# Shaping a nanobody against a bacterial thioesterase domain

A proline sits in an exposed loop of the target, a bacterial thioesterase domain-containing protein. The site around it includes strands bearing acidic, basic and hydrophobic side chains, and another loop where an arginine neighbors a leucine.

Target sequence: MWETRIYYGDTDAGGVIYYANYLRYFEKSWFEYLAARGLSLVDWEKQGIYFIIKRVEVDYISPARYGEIIQVQTDVAQVTRASFTFHHRVILKDSGRLIAEGKNQMVCITVEGKLRRFPPEFLGRLQERGE

Starting nanobody (VHH): QVQLVESGGGSVQAGGSLRLSCAASGVISYISQMGWFRQAPGKQREFVAAITIKFGSAYYADSVKGRFTITRDNAKNTMYLQMDSLKPEDTAVYYCNAGSSKNYRDPKDYWGQGTQVTVSS

Folding the sequences together gives this model.
């Protein structure tokens, strides 16, 4: 889980989170999800194994405003040898109100950009509880 | 207006199970999330579980993960909370909650009247 206060620079002219910033919040959250399981994408890249986001879906449900605190919760789903999906929920800390939800589909590629299967060690750690 | 009606509360021995239901009626097409909160004697109301409507994503408080399961029947507009491996500390009044996004700039929360769950040693 990752949380942040919303600052002026996070907002649009209407005082709510600029819609594109949710993608950055999702990235920070799945980074922390992987880190909690001892997974470093940089370390895997040194071995010629690269990870990319192939598809993103976002549903914008209610606004979050300057000064509020959001929590981003991340789980994995639809895990196969070829892909998996991060599921994200953005929640107001004080009320528990759902702000947005999203999906990031991750795939694994070679240095040449060819799709490949995830290493078994990676998938094993990915599905641990993380704490 | 959204009306939420809880049912399924009661008394059970530790280690037992209960299933709570929450039926939603009224102007329900804008509900984005349904969930459960609980309040034990002398404590603040706390989050238990929620399920999102569009992606069907369920999430839980740490204290109930692995023991409670939230589901939703879209056809009946009814949410369920399966509570397994119940502990005395789960004793509380359980409230159904729904978040509505009918007006994006003015989201509303709706609450049921609560149902008592009592878990004895």
């Amino acid at each position: 889980m990752w949380e942040t206060r919303i600052y002026y620079g996070d907002t649009d002219a209407g005082g709510v989170i600029y819609y594109a910033n949710y993608l950055r919040y999702f990235e920070k959250s799945w980074f922390e999800y992987l880190a909690a399981r001892g997974l470093s994408l940089v370390d895997w890249e040194k071995q010629g194994i690269y990870f990319i986001i192939k598809r993103v879906e976002v549903d914008y449900i209610s606004p979050a405003r300057y000064g509020e605190i959001i929590q981003v919760q991340t789980d994995v789903a639809q895990v196969t040898r070829a892909s998996f999906t991060f599921h994200h929920r953005v929640i107001l800390k004080d009320s528990g109100r759902l702000i947005a939800e999203g999906k990031n589909q991750m795939v694994c590629i070679t240095v040449e950009g060819k799709l490949r299967r995830f290493p078994p060690e990676f998938l094993g750690r990915l599905q641990e509880r993380g704490e | 207006q959204v009306q939420l009606v809880e049912s399924g509360g009661g008394s059970v021995q530790a280690g037992g199970s209960l299933r709570l239901s929450c039926a939603a009626s009224g102007v329900i097409s804008y509900i984005s999330q349904m969930g459960w909160f609980r309040q034990a004697p002398g404590k603040q109301r706390e989050f238990v579980a929620a399920i999102t409507i569009k992606f069907g994503s369920a999430y839980y408080a740490d204290s109930v993960k692995g023991r409670f399961t939230i589901t939703r029947d879209n056809a009946k507009n009814t949410m369920y909370l399966q509570m397994d491996s119940l502990k005395p500390e789960d004793t509380a009044v359980y409230y159904c909650n729904a978040g509505s996004s009918k007006n994006y700039r003015d989201p509303k929360d709706y609450w049921g009247q609560g149902t008592q769950v009592t878990v004895s040693s």

All structures and binding effects described here are computed predictions, not experimental results. Residues are numbered sequentially along each chain, without an antibody numbering scheme. Each variant is made from, and compared with, the best design so far, called the parent.

## CDR2 and the target's strands

The first variant carries K54→Y in CDR2, where the lysine lies against target D59 and forms a salt bridge with it. Predicted affinity is far lower, and the nanobody cannot be placed reliably. The likely cause is that neutral tyrosine cannot replace the charge pairing with the aspartate.

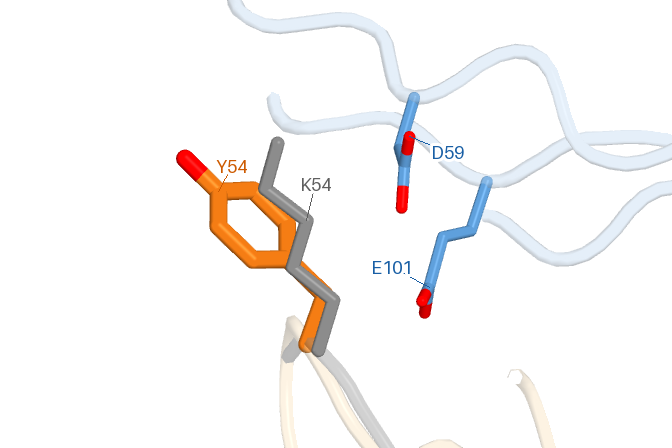
K54→Y near target D59 and E101, with the old side chain gray, the new one orange and target residues blue. Here and below, any dashes link polar atoms that lie close in one sampled model; the text counts only contacts that most of the models share.

Y59→K replaces a CDR2 tyrosine that rests on target R89 and I91. This variant ranks worse, with an uncertain binding position. Lysine probably covers the isoleucine less well than a ring does, and it brings a positive charge toward the arginine.

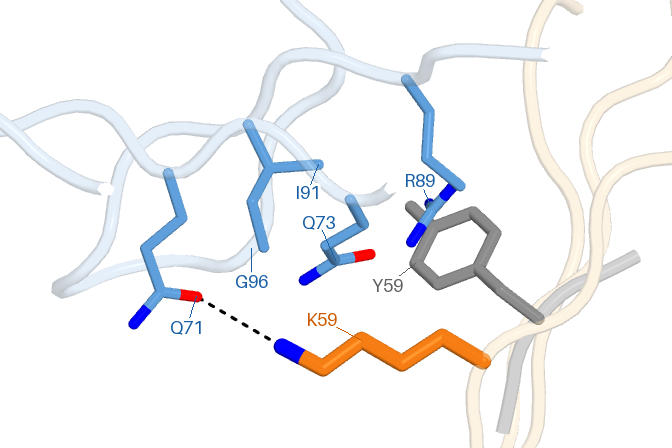
Y59→K with target R89, I91 and G96.

## CDR3 and the proline loop

In CDR3, Y104→M changes the residue lying across target I61, S62 and P63. The mutation is predicted to impair binding, and no dependable complex emerges. A flexible methionine may match this loop less well than a broad, flat ring.

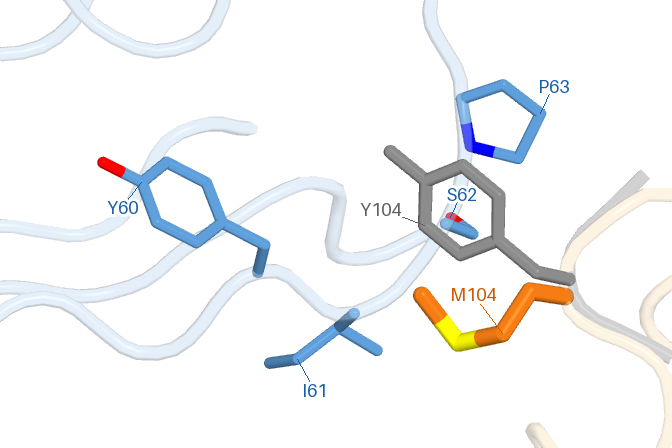
Y104→M beside target Y60, I61, S62 and P63.

Next door, R105→Y removes a binder arginine that sits close to the similarly charged target R65. Predicted affinity is higher, and this variant becomes the parent. Y105 makes a backbone hydrogen bond with R65. Tyrosine plausibly relieves repulsion while keeping a large side chain in place.

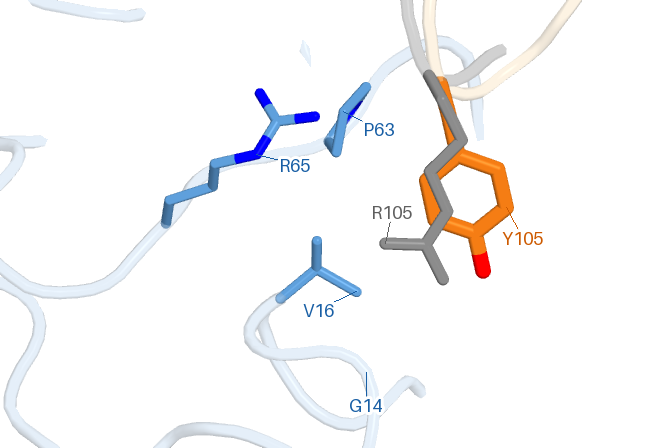
R105→Y with target V16, P63 and R65.

## The aromatic residues of CDR2 and CDR3

F55→K and Y59→Q come together in CDR2. In the parent, F55 covers target E57, D59 and E101 through K103, while binder Y59 meets target R89 and I91. The pair ranks far worse and yields no trustworthy placement. Lost aromatic packing is a reasonable explanation, though neither mutation's share is known.

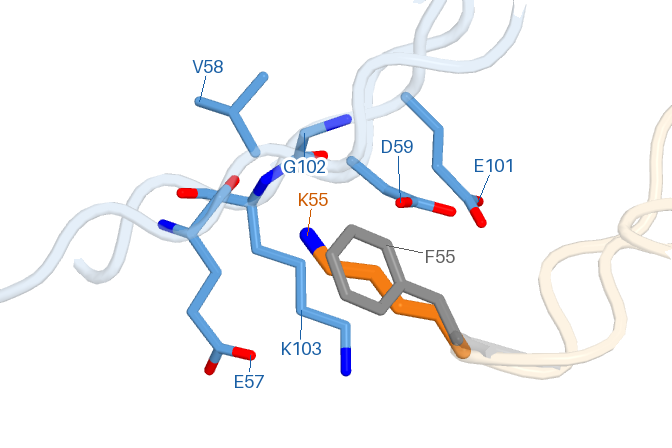
F55→K, laid onto the parent's pose, with target E57, D59 and E101 through K103.

Another pair, Y104→L and Y105→M, alters CDR3, where Y104 now spans target Y60 through P63 and Y105 has its backbone bond with target R65. The variant is predicted to bind far worse. Its contacts cannot be read with confidence, but hydrophobicity alone seems not to substitute for the rings.

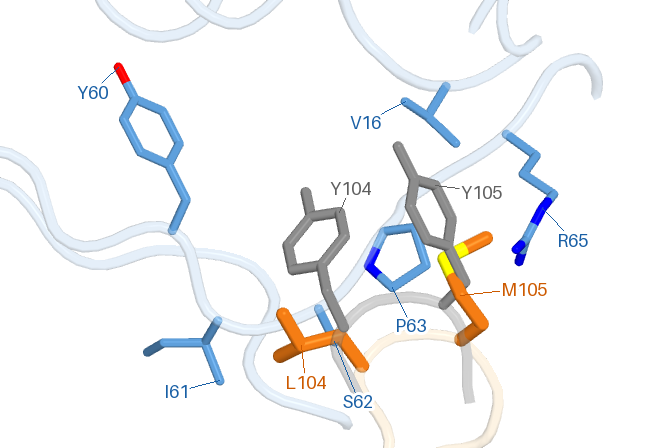
Y104→L and Y105→M with target V16, Y60 through P63, and R65.

Y104→I changes only the tyrosine over target Y60 through P63. Predicted affinity is lower. Isoleucine merely grazes I61, S62 and P63, although binder Y105 settles against P63. The shorter, branched side chain probably lacks the reach to cover the loop.

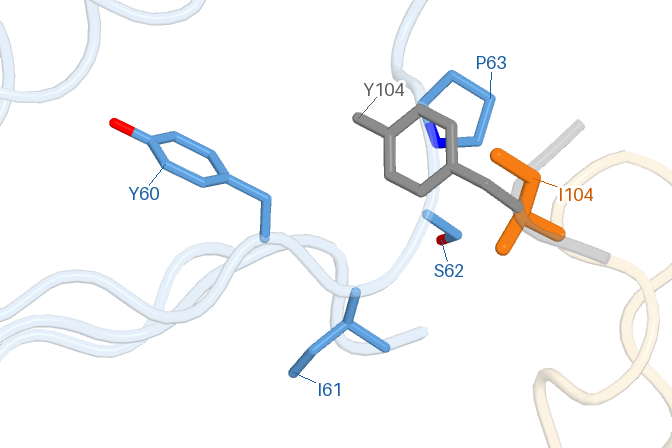
Y104→I beside target Y60 through P63.

With Y104→V, valine replaces the same ring on the same target stretch. This variant ranks worse. Valine makes only faint contact with target I61 through P63, and while binder Y105 gains target P63, binder P107 loses target S62. Again the side chain appears too small for the surface.

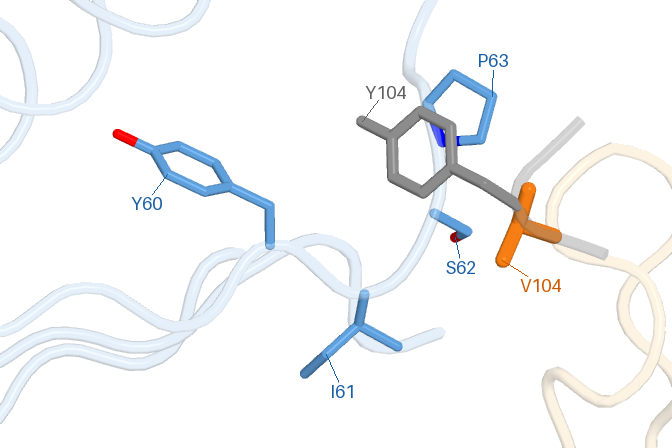
Y104→V beside target Y60 through P63.

## CDR2 near target H87 and R89

S57→N replaces a binder serine that hydrogen-bonds to target H87. Predicted affinity is essentially unchanged, so the parent stays. Asparagine keeps the bond and adds packing against the histidine, apparently too little to matter.

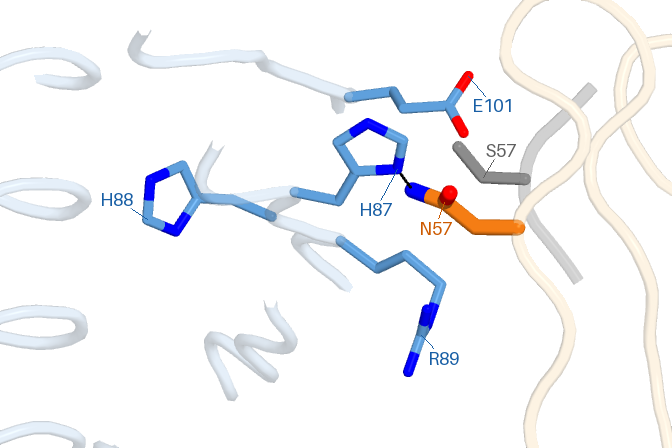
S57→N with target H87, R89 and E101.

A58→P alters the adjacent alanine, which only brushes target R89. The variant ranks about level with the parent and is not kept. P58 makes a backbone hydrogen bond with R89, and binder T52 now leans on that arginine too. The contacts do not explain why these additions bring no gain.

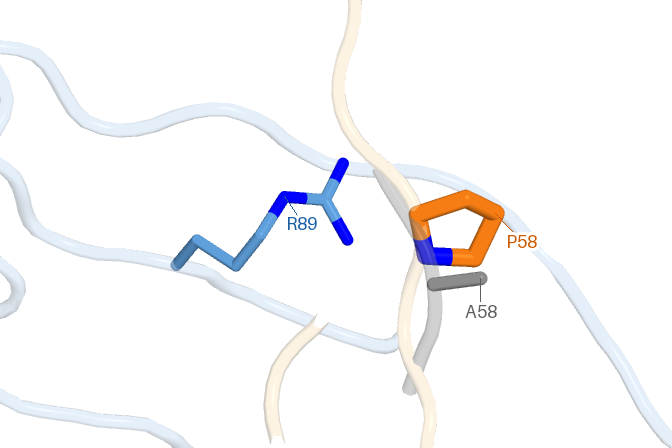
A58→P next to target R89.

## Contacts along the target's loops and strands

Y104→R is combined with P107→E, replacing the tyrosine on target Y60 through P63 and a CDR3 proline resting on target S62 and R97. Together they are predicted to impair binding severely, and the complex has no reliable arrangement. Lost ring packing, a looser CDR3 or both could be responsible.

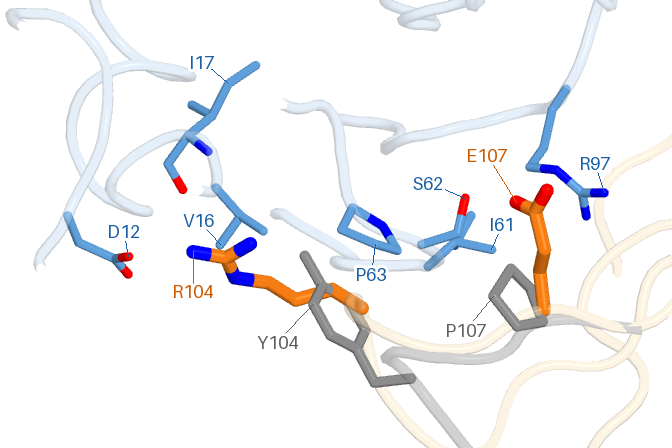
Y104→R and P107→E, laid onto the parent's pose, with target I61, S62, P63 and R97.

The next variant pairs S57→R with Y104→N, changing the serine bonded to target H87 and the tyrosine on the proline loop. It ranks worse. R57 forms a salt bridge with target D75 and lies against H87, while N104 touches target I61 and hydrogen-bonds to the backbone of target Y60. Binder Q33 and S101 gain bonds to the target backbone at G96 and I61, respectively. These polar contacts apparently do not make up for the ring.

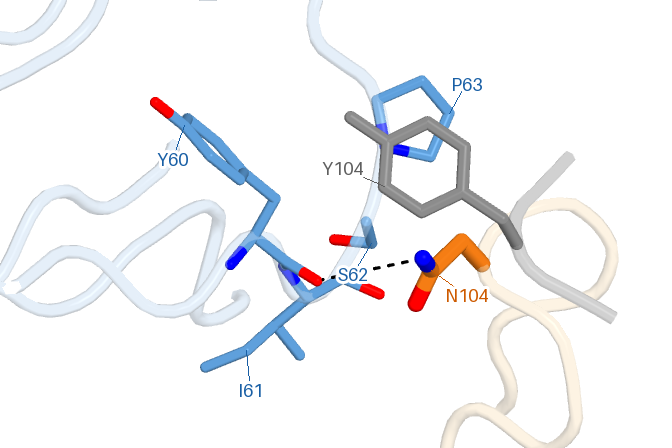
Y104→N in the paired variant, with target Y60 through P63.

Y104→N alone removes the same ring from target Y60 through P63 and leaves binder S57 in place. Predicted affinity is far lower, with no credible placement. The comparison suggests that R57 cushions the loss in the previous variant, perhaps through its salt bridge.

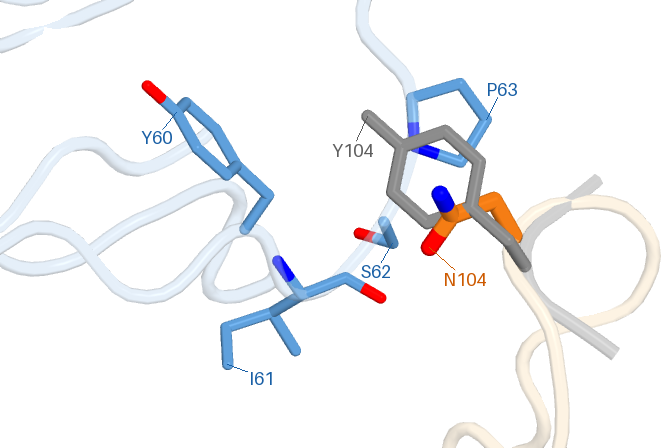
Y104→N alone, with target Y60 through P63.

D109→E lengthens a CDR3 acid that forms a salt bridge with target R97. This variant is predicted to bind better and becomes the parent, carrying Y105 and E109. Yet the glutamate hardly contacts R97, so the contacts leave the gain unexplained.

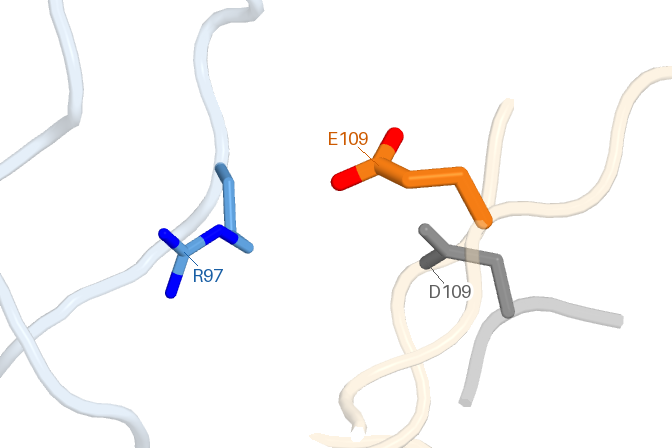
D109→E next to target R97.

## Across the CDR2 and CDR3 face

F55→Y, G99→M and Y105→R arrive together. In the parent, F55 lies on target E57 and E101 through K103, with a backbone hydrogen bond to E101. G99 in CDR3 has no lasting target contact, and Y105 by now only skims target P63 and R65. The combination ranks better and is carried forward whole.

Y55 still covers target E101 through K103, M99 reaches target S62 and R97, and R105 again faces the like charge of target R65. Binder Q33 trades its bond with target R89 for packing on R97 and a bond to the L98 backbone. Framework F47 shifts from target R89 to S95, and binder S57 loses its bond with target H87. Methionine may fill space that glycine leaves empty, but no single mutation can be credited.

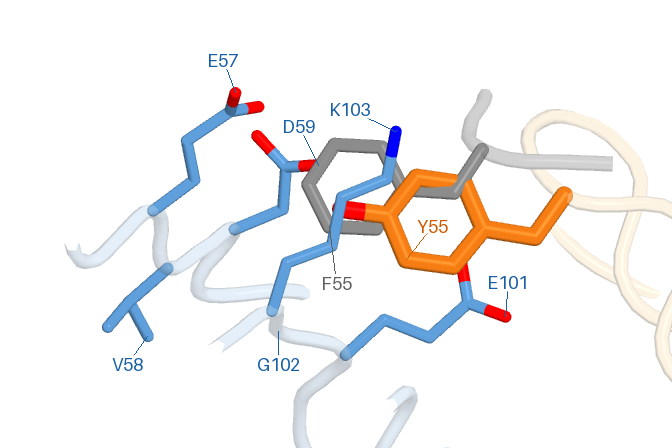
F55→Y with target E57, D59 and E101 through K103.

R105→S replaces the binder arginine close to target R65. The variant is predicted to bind far worse. Serine scarcely reaches target P63, binder Q33 loses its hold on target R97 and L98, and binder F47 leaves target S95. Removing the like charge is evidently not enough, and a large side chain here may help seat the whole nanobody.

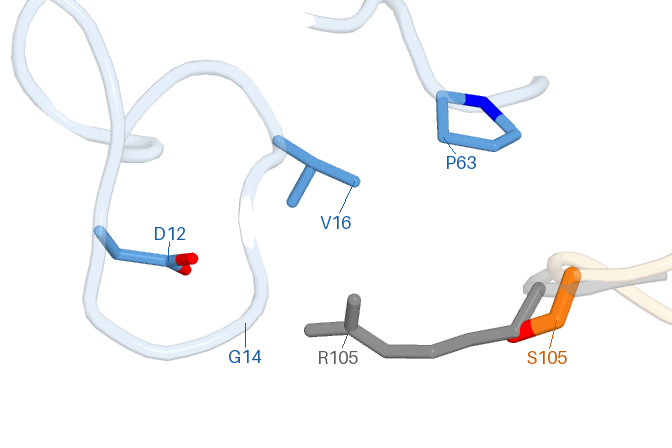
R105→S with target D12, G14, V16 and P63.

R105→Y and E109→D change that same arginine near target R65 and a binder glutamate that now has no persistent target partner. Predicted affinity is higher, and both mutations are kept. Y105 rests against target V16 and makes a backbone hydrogen bond with R65, while binder P107 gains contact with target R97. D109 finds no stable partner. The earlier single R105→Y mutation points to the tyrosine as the likelier contributor, though this pair does not isolate it.

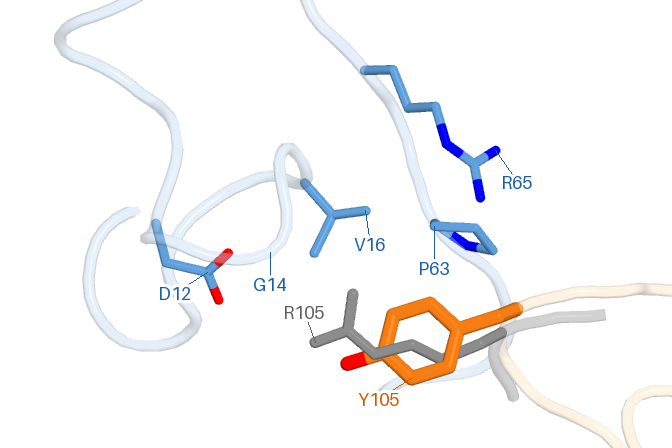
R105→Y with target G14, V16, P63 and R65.

## The whole interface

This last variant is the best design overall. It ranks far better than the starting nanobody, from which it differs by F55→Y, G99→M and R105→Y, and its interface is modelled with confidence.

Final sequence: QVQLVESGGGSVQAGGSLRLSCAASGVISYISQMGWFRQAPGKQREFVAAITIKYGSAYYADSVKGRFTITRDNAKNTMYLQMDSLKPEDTAVYYCNAMSSKNYYDPKDYWGQGTQVTVSS

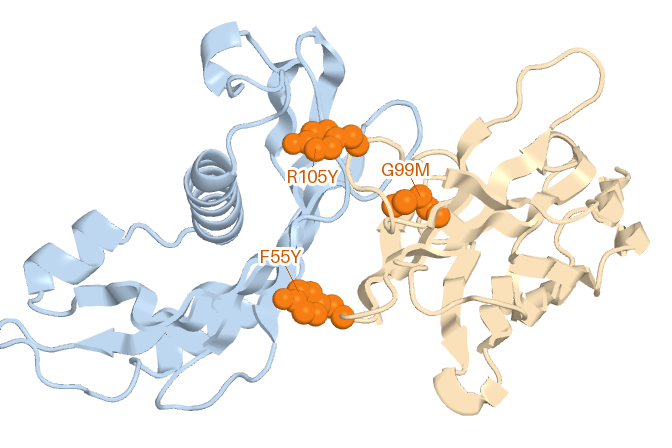
The final complex, with the target pale blue, the binder pale orange and side chains that differ from the start as orange spheres.

In CDR3, the predictions favor tyrosine at 104 across target Y60 through P63, since every variant with an aliphatic, polar or charged replacement ranks lower. At 105 they favor a large side chain, preferably a neutral tyrosine beside target V16 and R65. Binder M99 and P107 supply nonpolar packing against target R97, though neither is tested alone, and the preferred acid at 109 remains unsettled.

In CDR2, they favor a positive K54 opposite target D59, an aromatic ring at 55 over target E101 through K103, and tyrosine at 59 on target R89 and I91. Binder Q33, F47 and T52 complete the modelled contact from target S95 to E101, while positions 57 and 58 tolerate asparagine and proline, respectively. The changes to avoid, on these predictions, are giving up the salt bridge at 54, putting lysine at 59, shrinking 105 to serine and removing the ring at 104.